Antibody mutations against a DUF3303 domain-containing protein

The starting design is an antibody Fv whose loops sit on a mostly helical face of the target, a DUF3303 domain-containing protein from Alphaproteobacteria. All structures and outcomes here are computed by a model, with nothing measured at the bench.

Target sequence: MRMMMRFSIPVERGNEAFEDGTLGQVIQTVITETKAEAAYFMLEGGERTGYIFFDLEDVALLPKWNEIMFAALDAAIDVVPALTFDDLKRGLSS

Starting design: VH: QVQLVQSGAEVKKPGASVKVSCKASGYTSDDYYLHWVRQAPGQGLEWMGETLFKYGFTTYNEKFKGKATMTRDTSTSTAYMELSSLRSEDTAVYYCTIKILRGGYKVYWGQGTLVTVSS VL: DIVMTQTPLSLSVTPGQPASISCRSSQSLTDFFFGTFLEWYLQKPGQSPKLLIYKGSNRASGVPDRFSGSGSGTDFTLKISRVEAEDVGVYYCFQTAQFPYTFGQGTKLEIK

The predicted pose of the binder on its target:
């Protein structure tokens, strides 16, 4: 199932993780483990924010990936299904 | 005081396997990245892969996928790298190195393990 | 893969004189969001590598202030203001911007 993971990092922790190199390292780990098809990074609400799109093969994988970001980055995380236009058309046609 | 102690030198014949260990001591957390780096005789350094130790997530350099298998045991704070189907080109010093996940930019290296593959 | 190219591959330096080592990457190692993913290591003869510089310009703990790193993007420089006998060894740049992580070829520093 195609998912979008949105994460945001508090300013203070983001600054610490930037200075010690953990910010990029942890995010790279998650992108690699999810086999993300796309990742985008921006500022939202004044916080470092990322959007990762990936195919979720097993829902049981989510706790591990989320715990890494919680523990290492103090991140806030949302994970939701992402629909393609074809998925949307199929869902509205039934 | 963080120390990485690696297993001793190994001499192997082509086709054999070897398992190198790396034990972390003086650090009570398991929140670190552990990397394996090799150095062939007279050559430079080459990154082989990393493991996020607490969770066991491993990223291999594609060059060593199928050659190297990286595992860890959190109860003993020990990482392992197994090299299979050894060839003479696998003769090298193999280092483990860790980077602490929080608490500043701290990097520690093991003493290296010489693996010699000869017929 | 990001290719890391060091120049020179070797240099001989009179004690007390400055030394400079260049490292060029095939892709930018500087990201405004995540920082600079460039480290410098020294491997002294018979020893494991040791971290000198992280994030392109920050000295690691215990590293003498005669060592300095500079640069951004694709061009980085390690400078030694006054070379000492203990500085002999091979210097490597190392990128952690993209898997696989890659080292430069190494620069051997000798005293003449």
């Amino acid at each position: 199932m195609r998912m979008m993971m949105r994460f945001s990092i508090p300013v203070e922790r983001g600054n610490e993780a930037f200075e010690d190199g953990t910010l990029g390292q942890v995010i790279q780990t998650v992108i690699t483990e999810t086999k993300a098809e796309a990742a985008y990074f921006m500022l939202e609400g004044g916080e470092r924010t990322g959007y990762i799109f990936f195919d979720l093969e097993d829902v049981a994988l989510l706790p591990k990936w989320n715990e890494i970001m919680f523990a290492a980055l103090d991140a806030a995380i949302d994970v939701v299904p992402a629909l393609t236009f074809d998925d949307l058309k199929r869902g509205l046609s039934s | 005081q963080v120390q990485l102690v690696q297993s001793g030198a190994e001499v192997k014949k082509p086709g054999a396997s070897v398992k190198v260990s790396c034990k972390a001591s003086g650090y009570t957390s398991d929140d670190y990245y552990l990397h394996w780096v090799r150095q062939a005789p007279g050559q430079g350094l080459e990154w082989m892969g990393e493991t996020l130790f607490k969770y066991g997530f491993t990223t291999y350099n594609e060059k060593f996928k199928g050659k190297a298998t990286m595992t860890r045991d959190t109860s003993t704070s020990t990482a392992y790298m197994e090299l299979s189907s050894l060839r003479s080109e696998d003769t090298a010093v193999y280092y483990c190195t860790i980077k602490i996940l929080r608490g500043g930019y701290k990097v520690y290296w093991g003493q290296g393990t010489l693996v010699t593959v000869s017929s | 893969d990001i290719v890391m190219t060091q120049t020179p591959l070797s240099l001989s330096v009179t004690p007390g004189q400055p030394a400079s080592i260049s490292c060029r990457s095939s892709q930018s190692l500087t990201d405004f969001f995540f920082g600079t993913f460039l480290e410098w290591y020294l491997q002294k003869p018979g020893q494991s590598p040791k971290l000198l510089i992280y994030k392109g310009s920050n000295r690691a703990s215990g590293v003498p202030d005669r060592f300095s790193g500079s640069g951004s993007g694709t061009d980085f420089t390690l400078k030694i203001s006054r070379v000492e006998a203990e500085d002999v060894g091979v210097y490597y740049c190392f990128q952690t911007a993209q898997f696989p992580y890659t080292f430069g070829q190494g620069t051997k520093l000798e005293i003449k």

Numbering is sequential along each chain. Antibody residues are marked heavy-chain or light-chain, and unmarked residues are the target's.

Heavy-chain Y33 and light-chain Y101 meet the helix carrying Q25, Q28 and T29. Heavy-chain L52, Y55 and F57 gather around I68, while light-chain F33 and F34 cover F41. Salt bridges join heavy-chain R102 to D74 and light-chain K55 to E19. Each step mutates the running best, initially this design, and is compared with it.

1. Q: Light-chain F32, in CDR-L1, only grazes F18. What does F32R do? A: By the model, binding becomes far less likely, and the mutation is dropped. No reliable pose emerges. So faint a contact does not explain the loss, though the ring may help organize its aromatic loop.

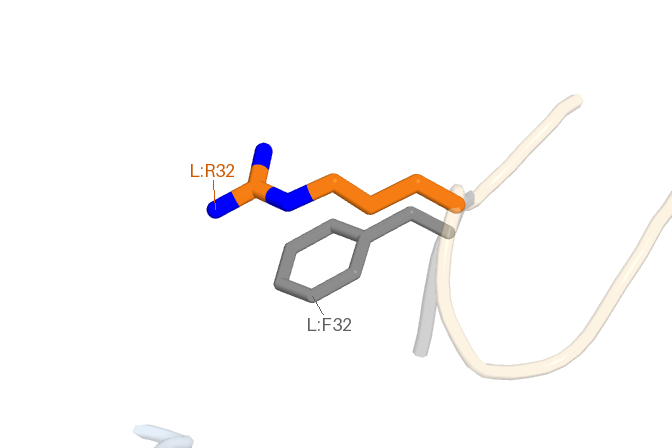
Light-chain F32R is laid onto the earlier pose, old side chain gray and new orange, with no target residue (blue in other close-ups) near enough to draw. Throughout, dashed lines are the polar contacts of just the one model drawn; the text counts only contacts that most of the models share.

2. Q: Light-chain Y54, a framework residue, brushes E19. What happens when Y54F removes its hydroxyl? A: The variant is far less likely to bind, by the model, and cannot be placed with confidence. The hydroxyl may support the polar edge of the interface, but the contacts do not establish this. Tyrosine stays.

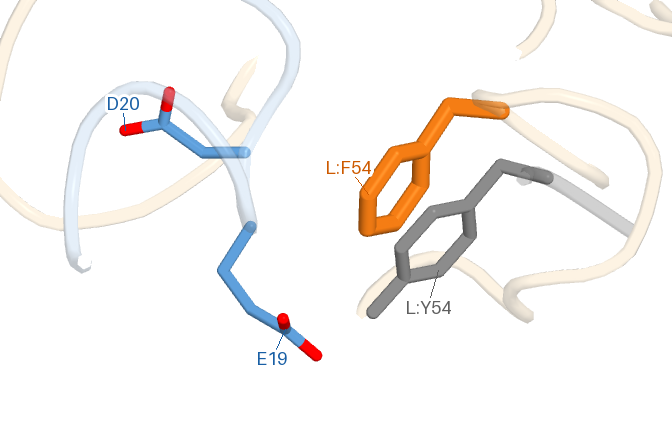
Light-chain Y54F is shown with target E19 and D20.

3. Q: Heavy-chain Y33, in CDR-H1, lies against Q25, V26 and T29, hydrogen bonding to T29 and the Q25 backbone. How does Y33R fare? A: The model finds binding much less likely, so tyrosine remains. The pose is uncertain. Arginine can donate hydrogen bonds, but probably cannot reproduce the fit of a rigid, hydroxyl-tipped ring along this helix.

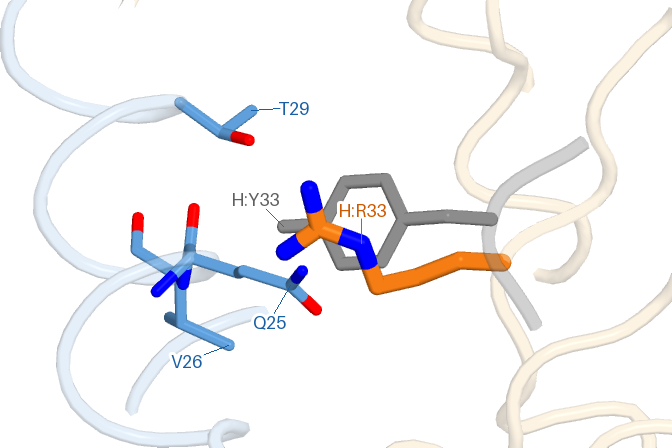
Heavy-chain Y33R appears beside target Q25, V26 and T29.

4. Q: Heavy-chain Y55, in CDR-H2, rests on E67 and I68, and its backbone hydrogen bonds to K64. What follows from Y55S? A: This design is less likely to bind, by the model, and is set aside. It has no dependable pose. Serine offers a hydroxyl without a ring, suggesting that covering this helix matters.

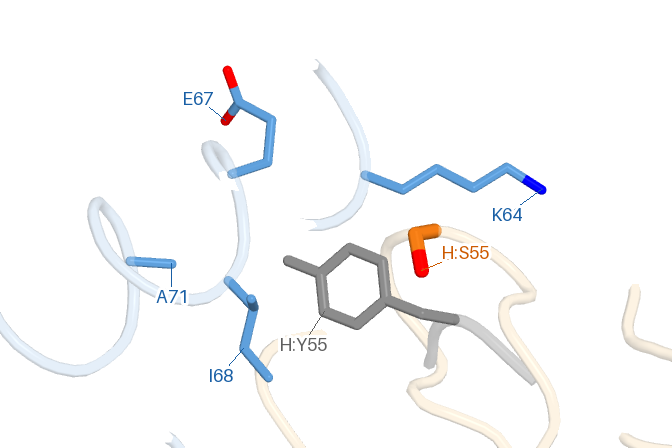
Heavy-chain Y55S is drawn with target K64, E67, I68 and A71.

5. Q: Light-chain Y101, in CDR-L3, hydrogen bonds to Q28. What about Y101R? A: Binding is more likely, by the model, and the mutation enters the running best. Arginine keeps the bond to Q28, while light-chain F99 eases away from T32. A flexible donor may suit the glutamine amide better, although the contacts show no clear gain.

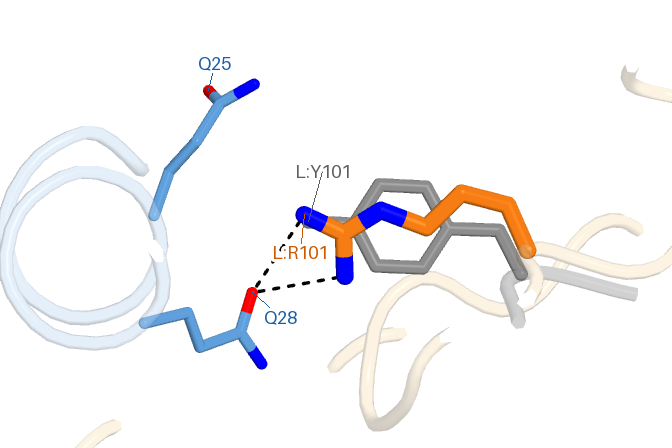
Light-chain Y101R is shown near target Q25 and Q28.

6. Q: Heavy-chain R102, in CDR-H3, pairs with D74 and hydrogen bonds to the A71 backbone, but lies against the similarly charged R13. Light-chain F34 nestles among L23, G24, I27 and F41. What comes of combining heavy-chain R102L with light-chain F34W? A: The model rates the variant far less likely to bind, and neither mutation is kept. There is no trustworthy pose. Leucine cannot form the salt bridge and tryptophan may crowd its site, but either or both could be responsible.

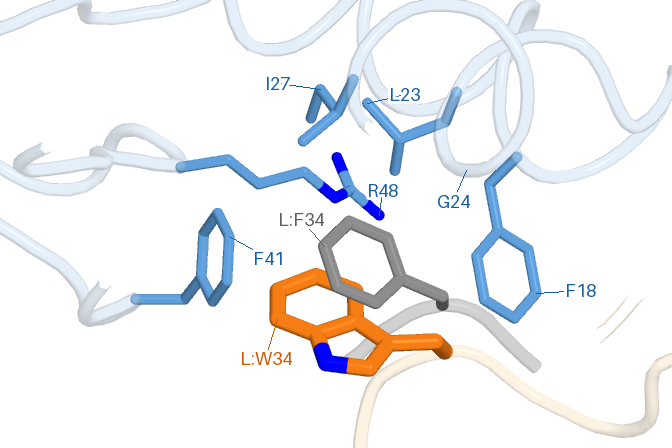
Light-chain F34W is laid onto the earlier pose among target F18, L23, G24, I27, F41 and R48.

7. Q: Light-chain F99, in CDR-L3, now only skims Q28 and T32. What is the effect of F99V? A: It makes binding less likely, by the model, so phenylalanine stays. Valine holds no consistent contact with the target. The short, branched side chain presumably lacks the reach of a ring.

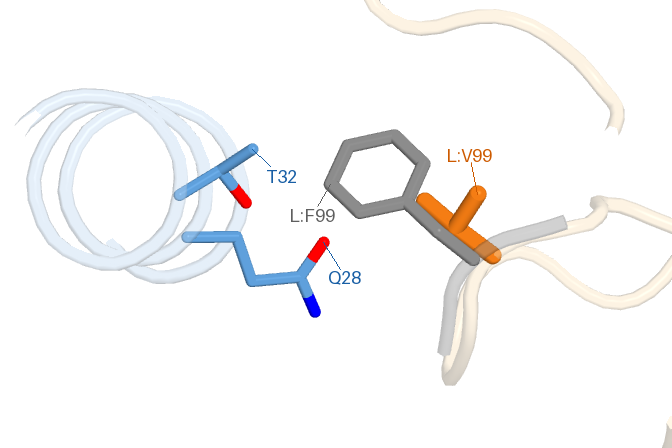
Light-chain F99V appears with target Q28 and T32.

8. Q: Heavy-chain Y55 covers E67 and I68, and heavy-chain K99, in CDR-H3, just reaches Q25. How do heavy-chain Y55N and K99Q do together? A: Modelled binding is much less likely, and the pair is discarded. The pose is unresolved. Losing the ring may hurt as it appears to with serine, but its share cannot be separated from the glutamine's.

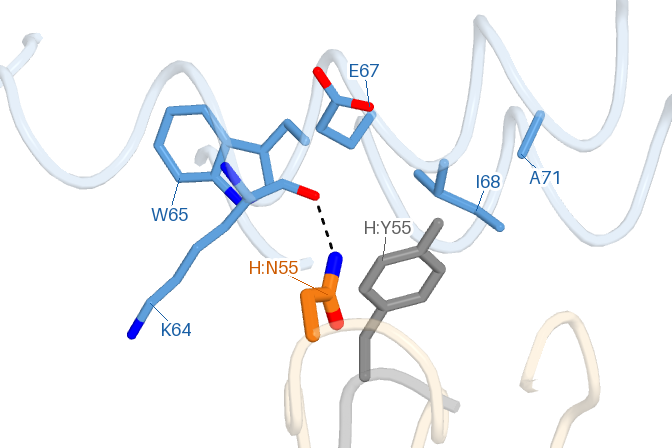
Heavy-chain Y55N is drawn with target K64, W65, E67, I68 and A71.

9. Q: Light-chain R101 hydrogen bonds to Q28. Where does R101W lead? A: To a design far less likely to bind, by the model, so arginine remains. Tryptophan still bonds to Q28 and also leans on Q25, and light-chain F99 regains T32. However, heavy-chain Y33 loses its bond to the Q25 backbone, heavy-chain F57 leaves T29, and light-chain F33 leaves M42. The bulky indole may unsettle the surrounding fit.

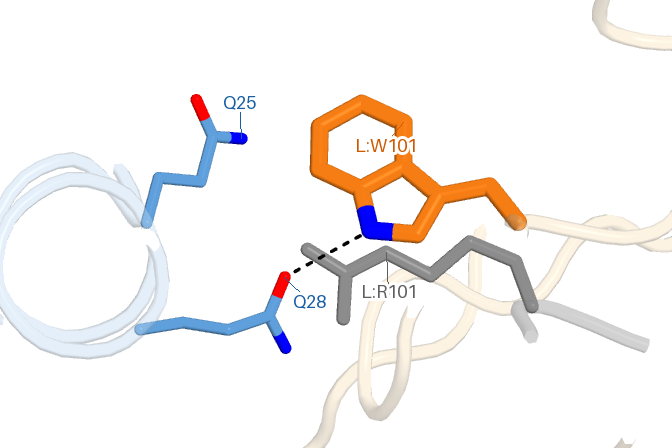
Light-chain R101W is shown beside target Q25 and Q28.

10. Q: Heavy-chain F57, in CDR-H2, touches T29, E33, K64, W65 and I68. What does F57V bring? A: By the model, the variant is more likely to bind, and it becomes the running best. Valine touches only E33, but heavy-chain Y55 gains a hydrogen bond to the E67 backbone and light-chain F99 settles against Q28. A smaller side chain may let its neighbours seat better, even as it gives up contacts itself.

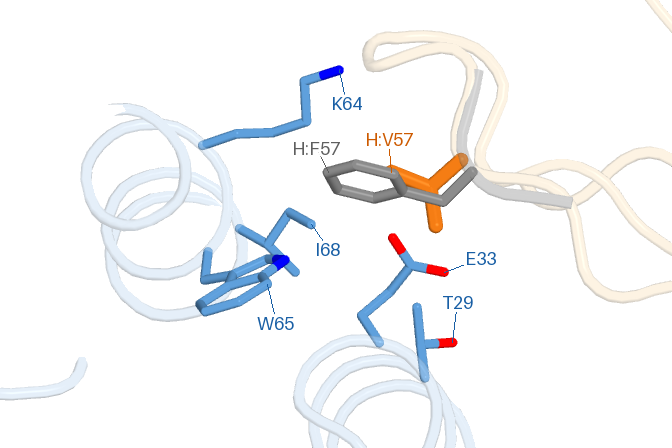
Heavy-chain F57V appears with target T29, E33, K64, W65 and I68.

11. Q: Heavy-chain K99 now hydrogen bonds to Q25 and the backbones of D20 and G21. What happens with K99N? A: The model judges binding more likely, and asparagine is carried forward. It retains only the bond to Q25. Meanwhile heavy-chain Y105 meets T22 and bonds through its backbone to D20, and light-chain Y54 closes against D20. The shorter, neutral side chain plausibly lets this region draw closer.

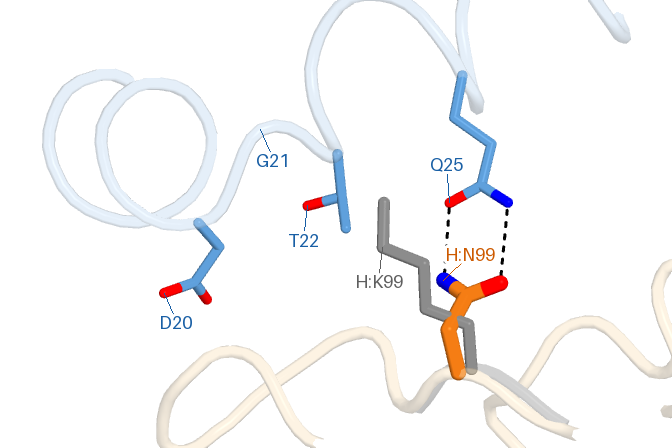
Heavy-chain K99N is drawn with target D20, G21, T22 and Q25.

12. Q: Light-chain F99 rests against Q28. What does adding a hydroxyl through F99Y do? A: Binding is about as likely as before, by the model, and the running best is unchanged. Tyrosine rests on Q28 too. Together with the valine result, this suggests that the ring is the useful part.

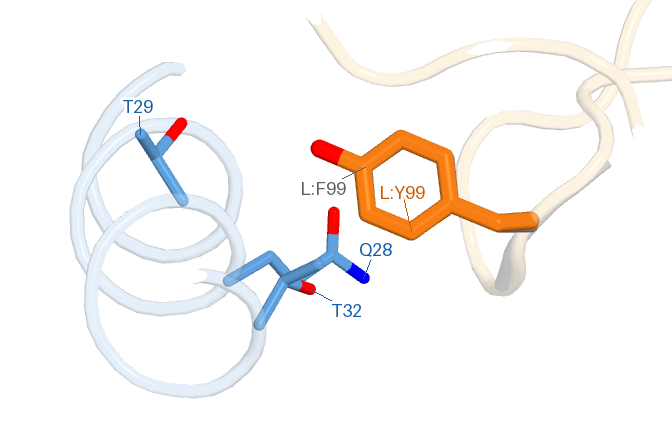
Light-chain F99Y is shown with target Q28, T29 and T32.

13. Q: Light-chain N58, in CDR-L2, has a glancing contact with E19. How does N58K turn out? A: The modelled likelihood of binding hardly moves, so asparagine stays. Lysine forms a salt bridge with E19 and hydrogen bonds to its backbone. The cost of shedding water and restraining a flexible side chain may cancel the benefit.

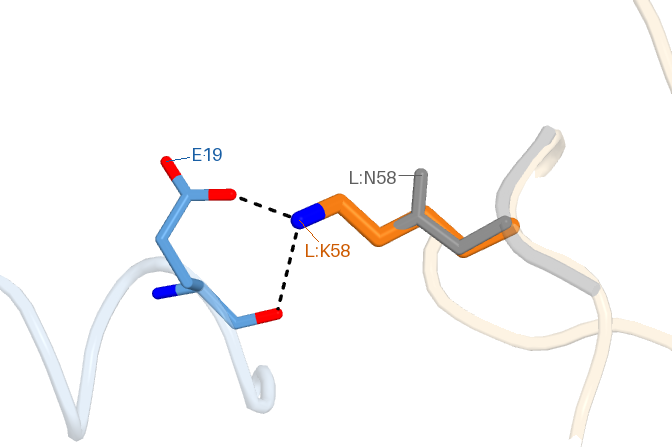
Light-chain N58K appears next to target E19.

14. Q: Light-chain F33, in CDR-L1, lies across the strand residues F41, M42 and R48. What results from F33A? A: The design is less likely to bind, by the model, and is not kept. Alanine loses those contacts and merely brushes F18 and L23. A methyl group is probably too small to cover this patch.

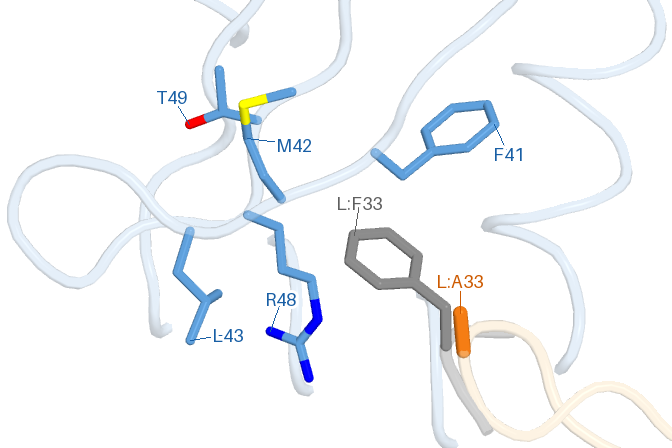
Light-chain F33A is drawn with target F41, M42, L43, R48 and T49.

15. Q: Heavy-chain Y33 sits on Q25 and V26, still bonding to T29 and the Q25 backbone. What about Y33I? A: By the model, binding is far less likely, and tyrosine is retained. Isoleucine touches Q25 without those hydrogen bonds. New contacts, heavy-chain L52 with T29, heavy-chain V57 with W65 and heavy-chain T59 with E33, do not compensate. Since arginine also fares poorly, the site seems to need tyrosine's combination of shape and hydrogen bonding.

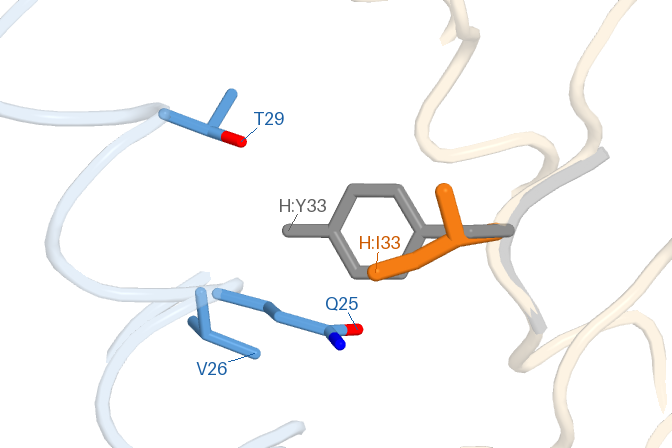
Heavy-chain Y33I is shown beside target Q25, V26 and T29.

16. Q: Heavy-chain N99 bonds to Q25. Light-chain K55, in CDR-L2, hydrogen bonds to the F18 backbone and lies along E19 and G21. What do heavy-chain N99K and light-chain K55T do together? A: They leave the design much less likely to bind, by the model, and both are dropped. The restored lysine scarcely reaches Q25, threonine touches D20 instead of the old partners, and heavy-chain Y105 loses its D20 bond and T22 contact. Undoing step 11 probably contributes, and the threonine's own effect is not isolated.

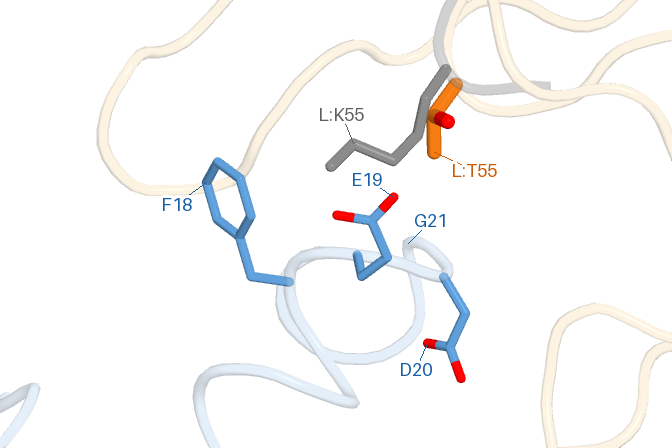
Light-chain K55T appears with target F18, E19, D20 and G21.

17. Q: Heavy-chain N99 offers its amide to Q25. What if N99Q lengthens it by one methylene? A: The model makes this variant less likely to bind, so asparagine remains. Glutamine keeps the Q25 bond, and heavy-chain R102 gains one to the A72 backbone. Yet heavy-chain Y33 leaves V26, and the backbones of heavy-chain L101 and Y105 lose their bonds to R13 and D20, respectively. As with lysine, extra length may displace the loop.

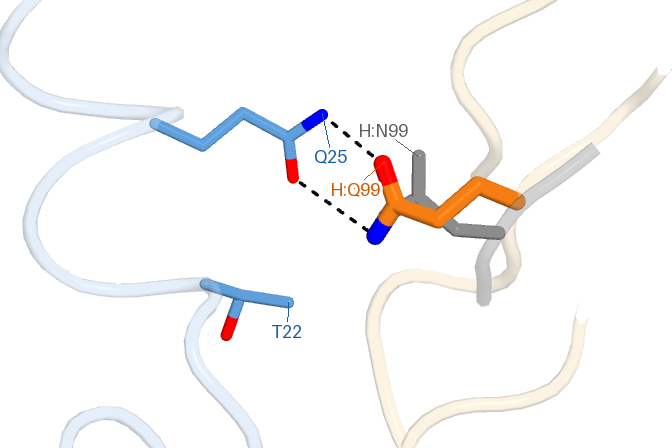
Heavy-chain N99Q is drawn near target T22 and Q25.

18. Q: Heavy-chain Y55 contacts K64, E67 and I68 and hydrogen bonds to the E67 backbone, while light-chain F32 grazes F18. How does heavy-chain Y55F fare with light-chain F32W? A: Binding is more likely, by the model, and both join the running best. Phenylalanine gives up the E67 bond, extends its packing to A71 and bonds through its backbone to K64. Tryptophan reaches M42, and light-chain F33 picks up L23. Broader nonpolar contact may explain the gain, but neither mutation can be credited alone.

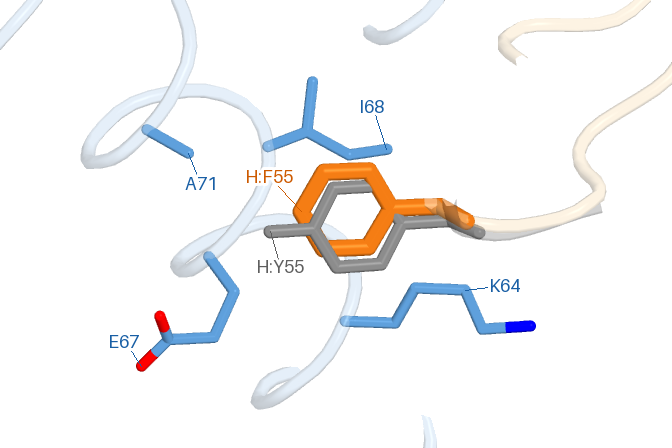
Heavy-chain Y55F is shown with target K64, E67, I68 and A71.

The best design overall carries heavy-chain Y55F, F57V and K99N with light-chain F32W and Y101R. By the model, it is far more likely to bind than the starting design, and its interface is predicted with confidence.

Final design: VH: QVQLVQSGAEVKKPGASVKVSCKASGYTSDDYYLHWVRQAPGQGLEWMGETLFKFGVTTYNEKFKGKATMTRDTSTSTAYMELSSLRSEDTAVYYCTINILRGGYKVYWGQGTLVTVSS VL: DIVMTQTPLSLSVTPGQPASISCRSSQSLTDWFFGTFLEWYLQKPGQSPKLLIYKGSNRASGVPDRFSGSGSGTDFTLKISRVEAEDVGVYYCFQTAQFPRTFGQGTKLEIK

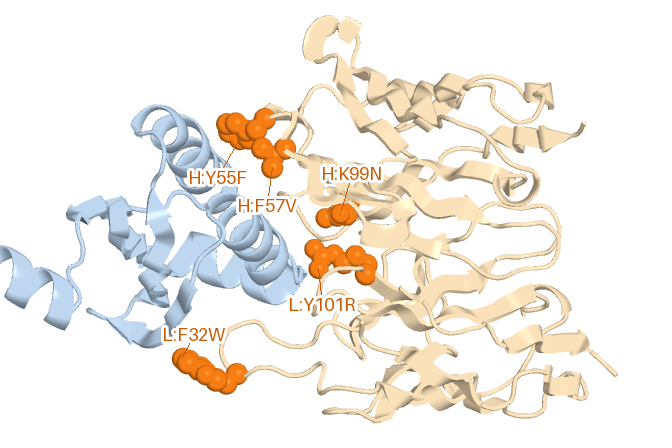
The final complex has the target in pale blue, the antibody in pale orange and the side chains that differ from the start as orange spheres.

What does this target want from a binder? Along the helix bearing Q25 and Q28, the predictions favor hydrogen bonding groups of a particular size: tyrosine at heavy-chain 33, a short amide at heavy-chain 99 and arginine at light-chain 101, with phenylalanine or tyrosine at light-chain 99. On either side they favor aromatic cover, from light-chain 32 to 34 around L23, F41 and M42, and from heavy-chain 55 over I68, beside a compact valine at heavy-chain 57. The favored design also keeps the hydroxyl of light-chain Y54 and the salt bridges of heavy-chain R102 and light-chain K55, though neither charged residue is tested alone.

The predictions argue against removing the rings at heavy-chain 33 and 55 or light-chain 32, 33 and 99, lengthening heavy-chain 99, and placing tryptophan at light-chain 101. An extra salt bridge to E19 brings no clear predicted benefit. They appear to favor side chains that let their neighbours fit, even at the price of some contacts of their own.